# Reading side-chain replacements in a minibinder

The target was a DUF192 domain-containing protein from Bacillus.

Target sequence: MKLLNTANGIVVAERITNAHSFFSRLKGLMFTRAFPAGSALHIQPCRSIHTFFMNYAIDVVFVDSHFEVVAVLENMQPKRVSKVYSEAASAIELPAGTIERTGINPGMILTRIRRGGNDL

Starting minibinder: NRERREILLAKFRVLRRVAEGFLSHIDELIETSSNPGKYRALKRKLEEIIRELEDRERRIDESDEEAFDRVSERLKKILKKVLQ

This is the structural model for those sequences.
Amino acid sequence: MKLLNTANGIVVAERITNAHSFFSRLKGLMFTRAFPAGSALHIQPCRSIHTFFMNYAIDVVFVDSHFEVVAVLENMQPKRVSKVYSEAASAIELPAGTIERTGINPGMILTRIRRGGNDL
Amino acid sequence: NRERREILLAKFRVLRRVAEGFLSHIDELIETSSNPGKYRALKRKLEEIIRELEDRERRIDESDEEAFDRVSERLKKILKKVLQ
Repeated sequence: MKLLNTANGIVVAERITNAHSFFSRLKGLMFTRAFPAGSALHIQPCRSIHTFFMNYAIDVVFVDSHFEVVAVLENMQPKRVSKVYSEAASAIELPAGTIERTGINPGMILTRIRRGGNDL
Repeated sequence: NRERREILLAKFRVLRRVAEGFLSHIDELIETSSNPGKYRALKRKLEEIIRELEDRERRIDESDEEAFDRVSERLKKILKKVLQ
């Protein structure tokens, strides 16, 4: 599955992975050396993100149940905790710099598409 | 000041919630591992840290900033071993 910004047609991530179990959501990217290139981690449900035990900065996109962007956090440094975004249903963690590169802003809608569906 | 204390408290609460989540996971590992004694030992260490975090959250002040780093490093070592 790819992640697409529908507002401009830009591919946000070539591969989006889901963290649905309690422990998967808890662990996230802790202790990893780097964010895999072209990847996104979708954490559901999620209304707040922390970066304890992270070794690098990340970008975070909070979305509602329709994948409409509620808030963005660019370049969130290690050892931080975000506020709670009450309108968020889930969060998408991305490599630092992705939000700027792909033009993601609140109010835009993201979508997940199969590989090979990118001609639309 | 009050803002620094609130930020520090939020950080301790995150550490405690992470520790408690790993504690729940350890119970699953004990049931499935070929080395449950390792996980029982890690469980006891994690419970000690959780009690310390609860104590510090109740009596939080600015002098706990250095304590945060020490507890965070102790927790980090335990969590890494749980994942090995």

Every structure and binding outcome below was a computational prediction, and none was measured.

## 1. Val18→Ser and Phe22→Ser

Given Val18→Ser and Phe22→Ser in binder helix 1, the model expected far weaker binding. Val18 had rested against target Leu26 and Met30, and binder Phe22 against target Phe23 and Leu26. Ser18 instead met target Phe22 and hydrogen-bonded to His50, while Ser22 kept only Phe23. Two small polar side chains probably covered this greasy surface too poorly for new hydrogen bonds to compensate. The starting design remained the incumbent, the best design so far.

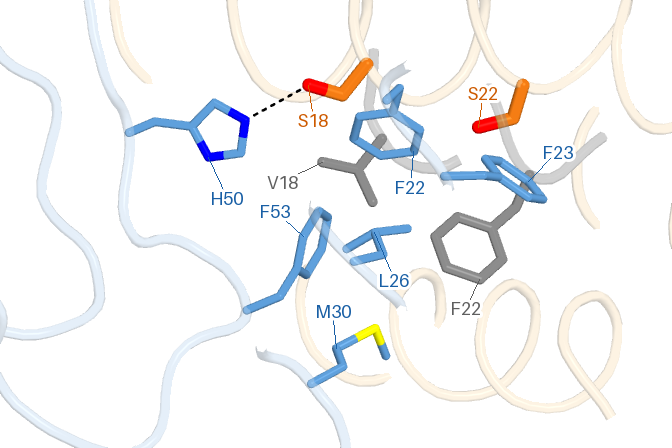
Val18→Ser and Phe22→Ser, with old side chains gray, new ones orange, and target residues including Phe23, Leu26, Met30 and His50 blue. Here and below, any dashes link polar atoms that lie close in one sampled model; only those that persist from model to model count as bonds in the text.

## 2. Leu79→Glu and Leu83→Val

With Leu79→Glu and Leu83→Val in helix 3, predicted binding appeared diminished. Leu79 had touched target Phe31 and Phe53, and Leu83 target Phe23, Lys27 and Phe31. The binder now sat differently: Glu79 lay against target Phe22 and His50, hydrogen-bonding to the latter and forming a salt bridge with target Arg25, while Val83 met target Ser48 and His50. The new polar interactions seemed a poor exchange for leucines on aromatic rings, and the incumbent stayed.

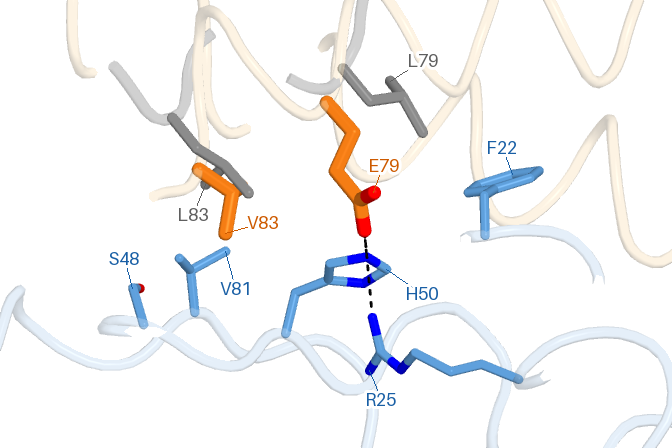
Leu79→Glu and Leu83→Val near target Phe22, Arg25, Ser48 and His50, with the old binder superimposed on the new pose.

## 3. Gly21→Met and Leu83→Asp

Gly21→Met with Leu83→Asp was worth a look because it severely impaired predicted binding. Gly21, in helix 1, had only grazed target Phe22, Phe23 and Leu26, whereas Leu83 had lain against Phe23, Lys27 and Phe31. The mutant could not be placed reliably and was dropped. A carboxylate beside aromatic rings may have been costly, or methionine may have crowded the target helix.

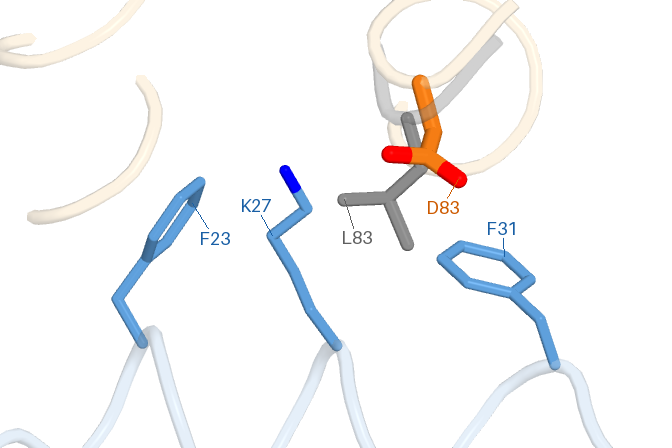
Leu83→Asp beside target Phe23, Lys27 and Phe31.

## 4. Val18→Leu and Gly21→Leu

Basically, Val18→Leu and Gly21→Leu pushed predicted binding downward. Binder position 18 traded target Leu26 and Met30 for Phe22 and Phe53, and Leu21 also leaned on target Phe22. Elsewhere, binder Val14 lost target Val81, and binder Leu79 moved from target Phe31 to Met30. Both replacements were hydrophobic, so the trouble was plausibly one of shape, with extra bulk disturbing the neighboring fit. Neither was kept.

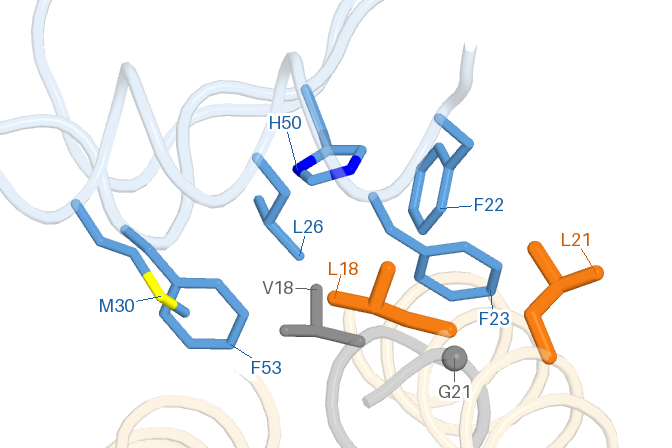
Val18→Leu and Gly21→Leu among target Phe22, Leu26, Met30 and Phe53.

## 5. Val14→Gln and Lys80→Leu

Val14→Gln in helix 1 with Lys80→Leu in helix 3 was likely a setback for modelled binding. Gln14 retained the valine's target partners, His50, Phe52 and Val81, and Leu80 added target Met30 to the lysine's Phe31. Among other shifts, binder Lys11 gained a hydrogen bond to the backbone of target Lys79, but binder Val18 lost Met30 and Leu79 lost Phe31. Burying a polar amide may have been the cost, although the pairing left blame unassigned. The incumbent held.

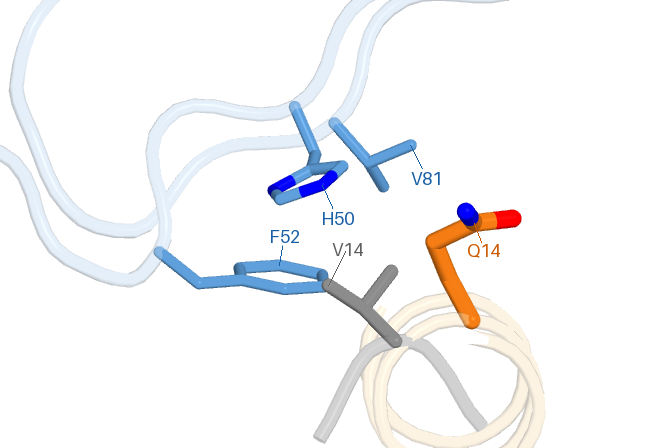
Val14→Gln beside target His50, Phe52 and Val81.

## 6. Phe22→Trp and Leu75→Val

Given Phe22→Trp and Leu75→Val, the model expected improved binding. On helix 1, the phenylalanine had reached target Phe23 and Leu26; tryptophan kept these and extended to Lys27, Met30 and Phe31. On helix 3, Val75 touched target Phe53 just as leucine had. Binder Leu15 also gained target Phe52 and Val18 gained His50, while Leu83 lost Phe23.

The broad indole ring, spanning the target's helix and adjoining loop, offered an attractive explanation, but its effect was not separated from the valine's. This mutant became the incumbent.

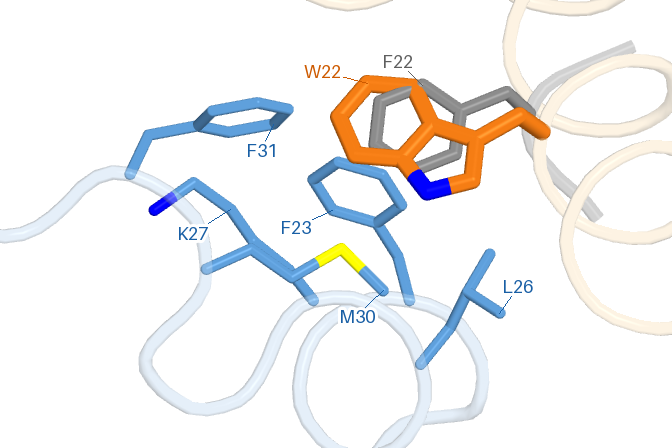
Phe22→Trp with target Phe23, Leu26, Lys27, Met30 and Phe31.

## 7. Lys11→Tyr

In the presence of Lys11→Tyr, in helix 1, computed binding appeared greatly diminished. Lys11 had lain against target Phe52, close to the like charge of target Arg80. Removing that repulsion might have looked helpful, yet the mutant had no dependable docked position. Perhaps a rigid ring fitted badly where a flexible chain had sat, though no new contacts were available to confirm this. Lysine stayed.

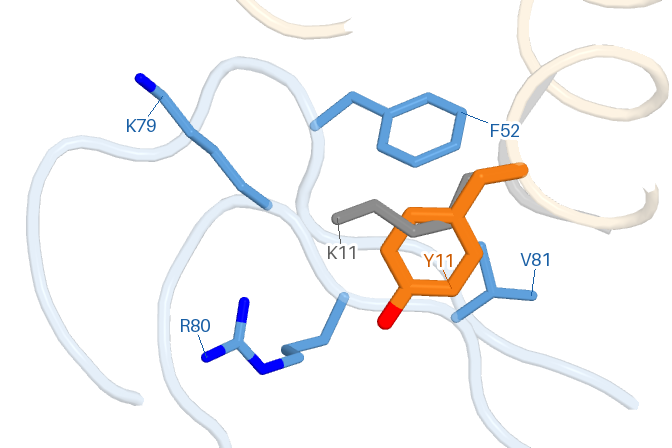
Lys11→Tyr near target Phe52, Lys79, Arg80 and Val81.

## 8. Lys11→Met and Gly21→Trp

Lys11→Met with Gly21→Trp deserved attention because it sharply weakened predicted binding. Lys11 had touched target Phe52 and Gly21 had brushed target Phe22 and Leu26, but the mutant's placement was uncertain. Methionine preserved a flexible chain, so the lost charge, the great bulk added at position 21, or both could have been responsible. The incumbent was unchanged.

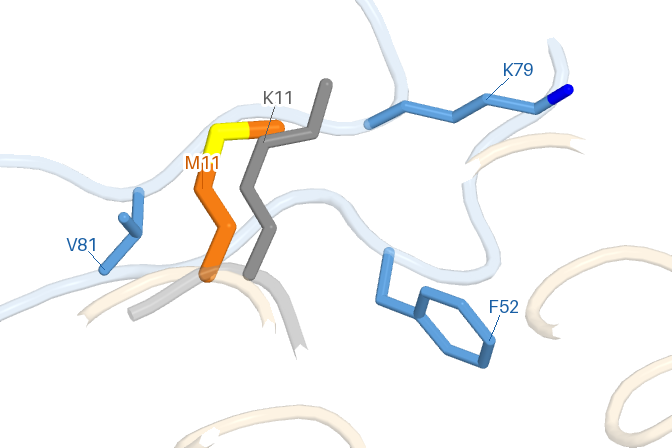
Lys11→Met near target Phe52, Lys79 and Val81.

## 9. Asp64→Ala and Lys80→Leu

In essence, Asp64→Ala and Lys80→Leu, both in helix 3, pushed predicted binding upward. Position 64 made no lasting target contact in either form, and position 80 touched target Phe31 in both, so the contacts alone did not explain the gain. Leucine may have suited the aromatic ring better, and alanine generally favors a helix more than aspartate does. Since Lys80→Leu had also appeared in the rejected fifth mutant, it was no guarantee of improvement. Both replacements were carried forward.

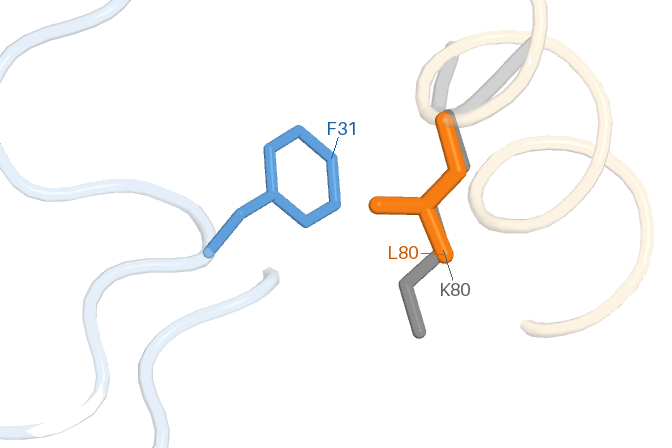
Lys80→Leu beside target Phe31.

## 10. Lys11→Tyr and Leu79→Ala

Lys11→Tyr with Leu79→Ala was predicted to be a major setback. The old side chains had engaged target Phe52 from helix 1 and target Phe31 and Phe53 from helix 3. With both changed, no convincing complex emerged. The tyrosine had already been damaging alone, so this discarded mutant said little about the alanine.

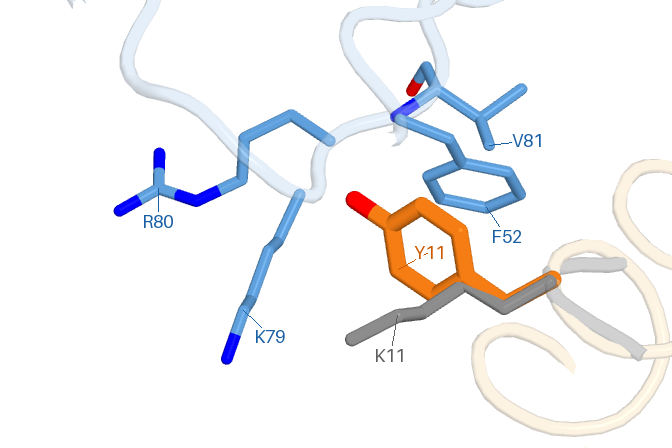
Lys11→Tyr near target Phe52, Arg80 and Val81, with the mutant superimposed on the incumbent's pose.

## 11. Lys11→Tyr and Asp61→His

Given Lys11→Tyr and Asp61→His, much poorer binding was expected. Asp61 sat in a binder loop without a consistent target partner, whereas Lys11 touched target Phe52. The model could not settle on an arrangement for the mutant. Suspicion fell mainly on the tyrosine, and the incumbent stood.

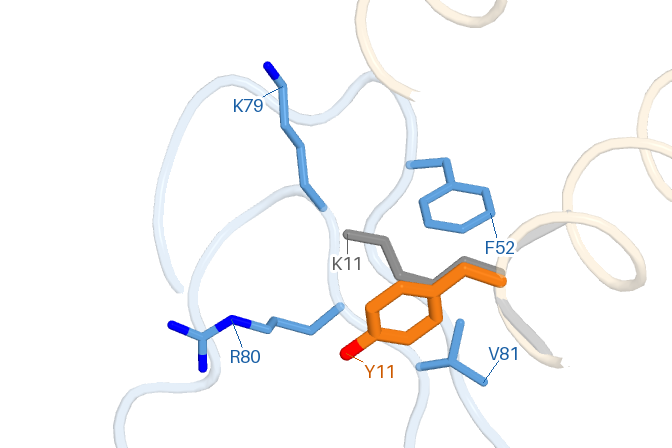
Lys11→Tyr overlaid on the incumbent's pose, alongside target Phe52, Lys79, Arg80 and Val81.

## 12. Asn1→Ser and Lys11→Tyr

With Asn1→Ser and Lys11→Tyr present, modelled binding appeared far weaker. Neither residue at the binder's amino terminus engaged the target steadily. Tyr11 could be placed this time, keeping target Phe52 and adding Arg80 and Val81. Those contacts did not explain the loss, a reminder that touching more residues need not mean fitting better. The mutant was set aside.

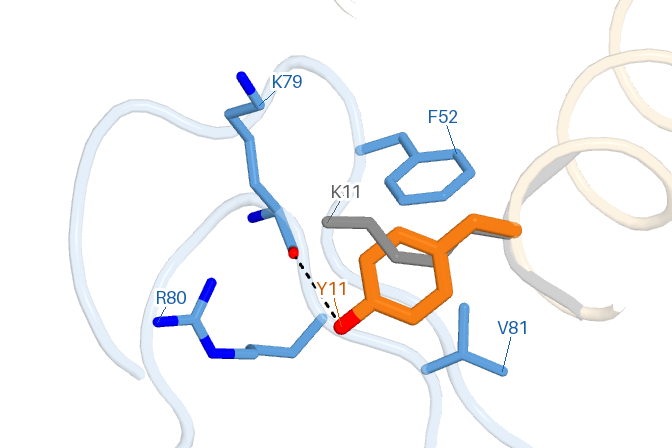
Lys11→Tyr with target Phe52, Lys79, Arg80 and Val81.

## 13. Lys11→Tyr

Lys11→Tyr alone was worth another look because it greatly impaired predicted binding in the incumbent carrying Ala64 and Leu80. The lysine's contact with target Phe52 gave way to an unresolved binding mode. Tyrosine was thus sufficient for a large loss without its companions from the previous three mutants, and was again rejected.

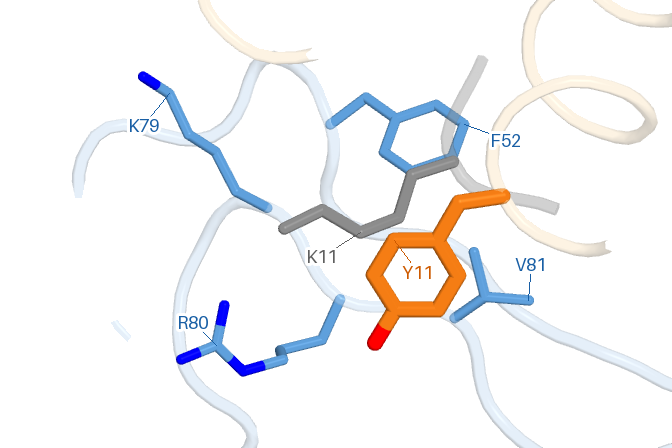
Lys11→Tyr beside target Phe52 and the loop residues Lys79, Arg80 and Val81.

## 14. Val14→Phe and His25→Met

Put simply, Val14→Phe and His25→Met in helix 1 drove predicted binding steeply downward. Val14 had nestled among target His50, Phe52 and Val81, and His25 had met target Phe23. The mutant yielded no trustworthy pose and was not kept. Phenylalanine may have been too large for the valine's site, although a cost from losing the histidine could not be excluded.

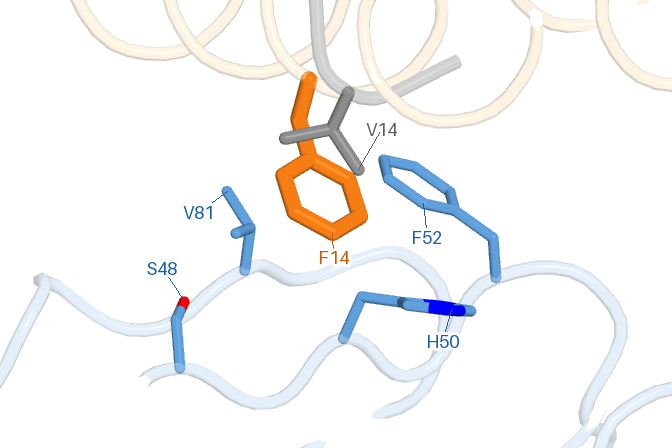
Val14→Phe among target Ser48, His50, Phe52 and Val81.

## 15. Leu79→Ala

Leu79→Ala was likely a setback for computed binding. From helix 3, leucine had bridged target Phe31 and Phe53, whereas alanine reached only Phe31. Binder Lys76 picked up target Phe31, but Val18 lost target Met30 and Trp22 lost Lys27. A longer hydrophobic side chain apparently helped seat both helices, which also fitted the poor showing of the earlier mutant containing Glu79. Leucine was retained.

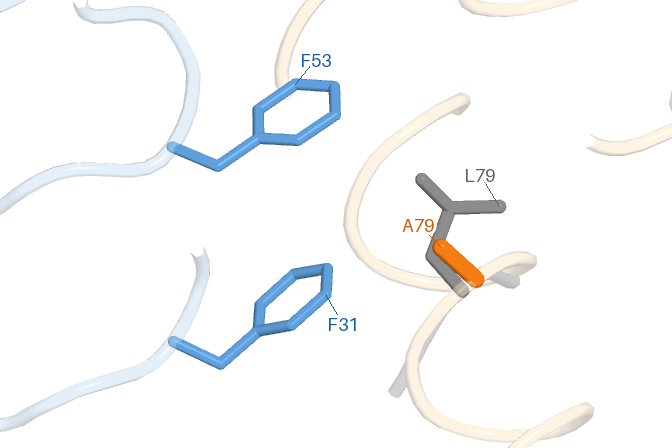
Leu79→Ala with target Phe31 and Phe53.

## 16. Leu15→Met

Given Leu15→Met in helix 1, the model expected stronger binding. Both side chains lay against target Phe52 and Phe53, so no change of partner accounted for the result. Unbranched, flexible methionine may have conformed more closely to the rings, and sulfur often interacts favorably with aromatic groups. Made alone, this replacement earned the credit and entered the incumbent.

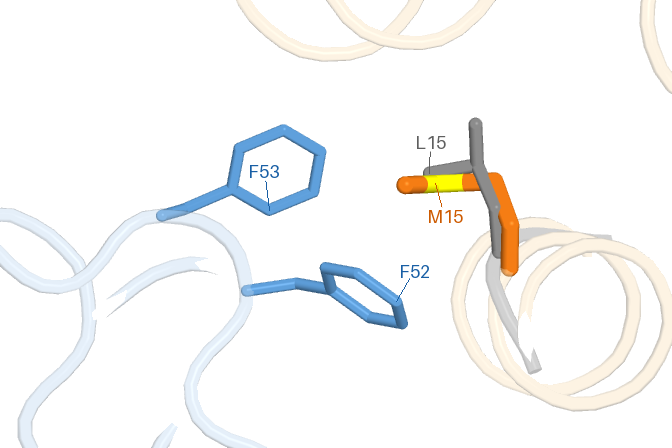
Leu15→Met beside target Phe52 and Phe53.

## 17. Lys11→Tyr and Arg59→Asn

In the presence of Lys11→Tyr and Arg59→Asn, predicted binding appeared heavily reduced. Position 59, in a binder loop, had no persistent target contact before or after. Tyr11 touched target Val81 in place of the lysine's Phe52. In view of its behavior alone, tyrosine was the probable cause, and the incumbent remained.

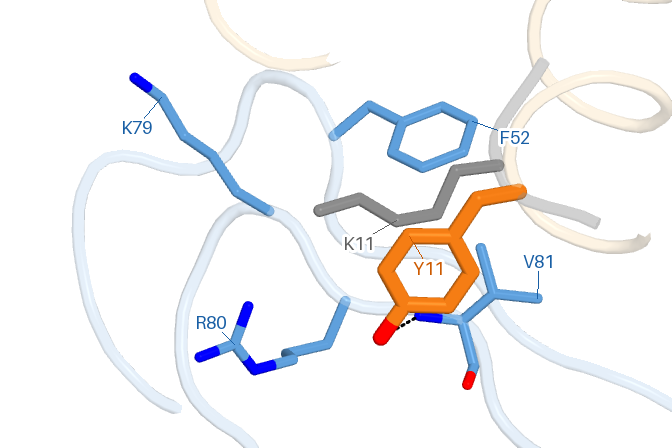
Lys11→Tyr alongside target Phe52, Lys79, Arg80 and Val81.

## What the predictions favored

The best design was the sixteenth mutant, carrying Leu15→Met, Phe22→Trp, Asp64→Ala, Leu75→Val and Lys80→Leu. It was predicted to bind far better than the starting design, with a confidently modelled interface.

Final minibinder: NRERREILLAKFRVMRRVAEGWLSHIDELIETSSNPGKYRALKRKLEEIIRELEDRERRIDESAEEAFDRVSERVKKILLKVLQ

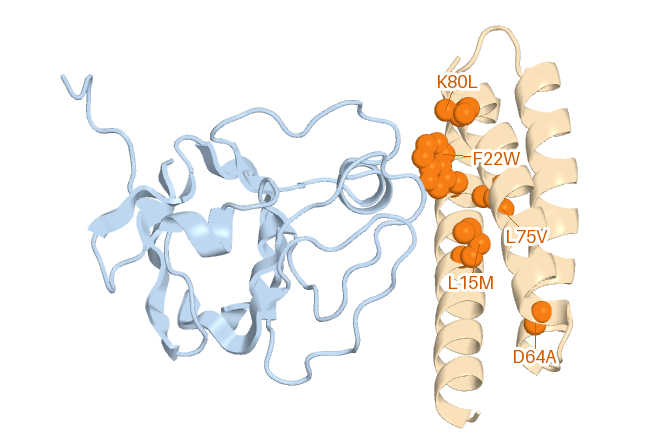
The final complex, with the target pale blue, the binder pale orange and side chains that differ from the start as orange spheres.

The predictions favored a largely hydrophobic face, formed by binder helices 1 and 3, over target Phe23, Phe31, Phe52 and Phe53. On helix 1, this meant flexible methionine at 15 against target Phe52 and Phe53, compact valines at 14 and 18, and broad tryptophan at 22, which arrived together with Val75. On helix 3, it meant leucines at 79, 80 and 83 around target Phe31, with Leu79 also reaching Phe53 and Leu80 favored only alongside Ala64. Binder His25, Phe68 and Lys76 completed the interface, but their preferences were not isolated.

The clearest things to avoid were tyrosine in place of Lys11 and shortening Leu79 to alanine. On the weaker evidence of paired replacements, the predictions also disfavored polar or larger residues at 14 and 18, bulk in place of Gly21, serine at 22, and acidic residues at 79 or 83. Overall, they favored keeping Lys11 and covering the target's aromatic rings with nonpolar side chains sized to each site.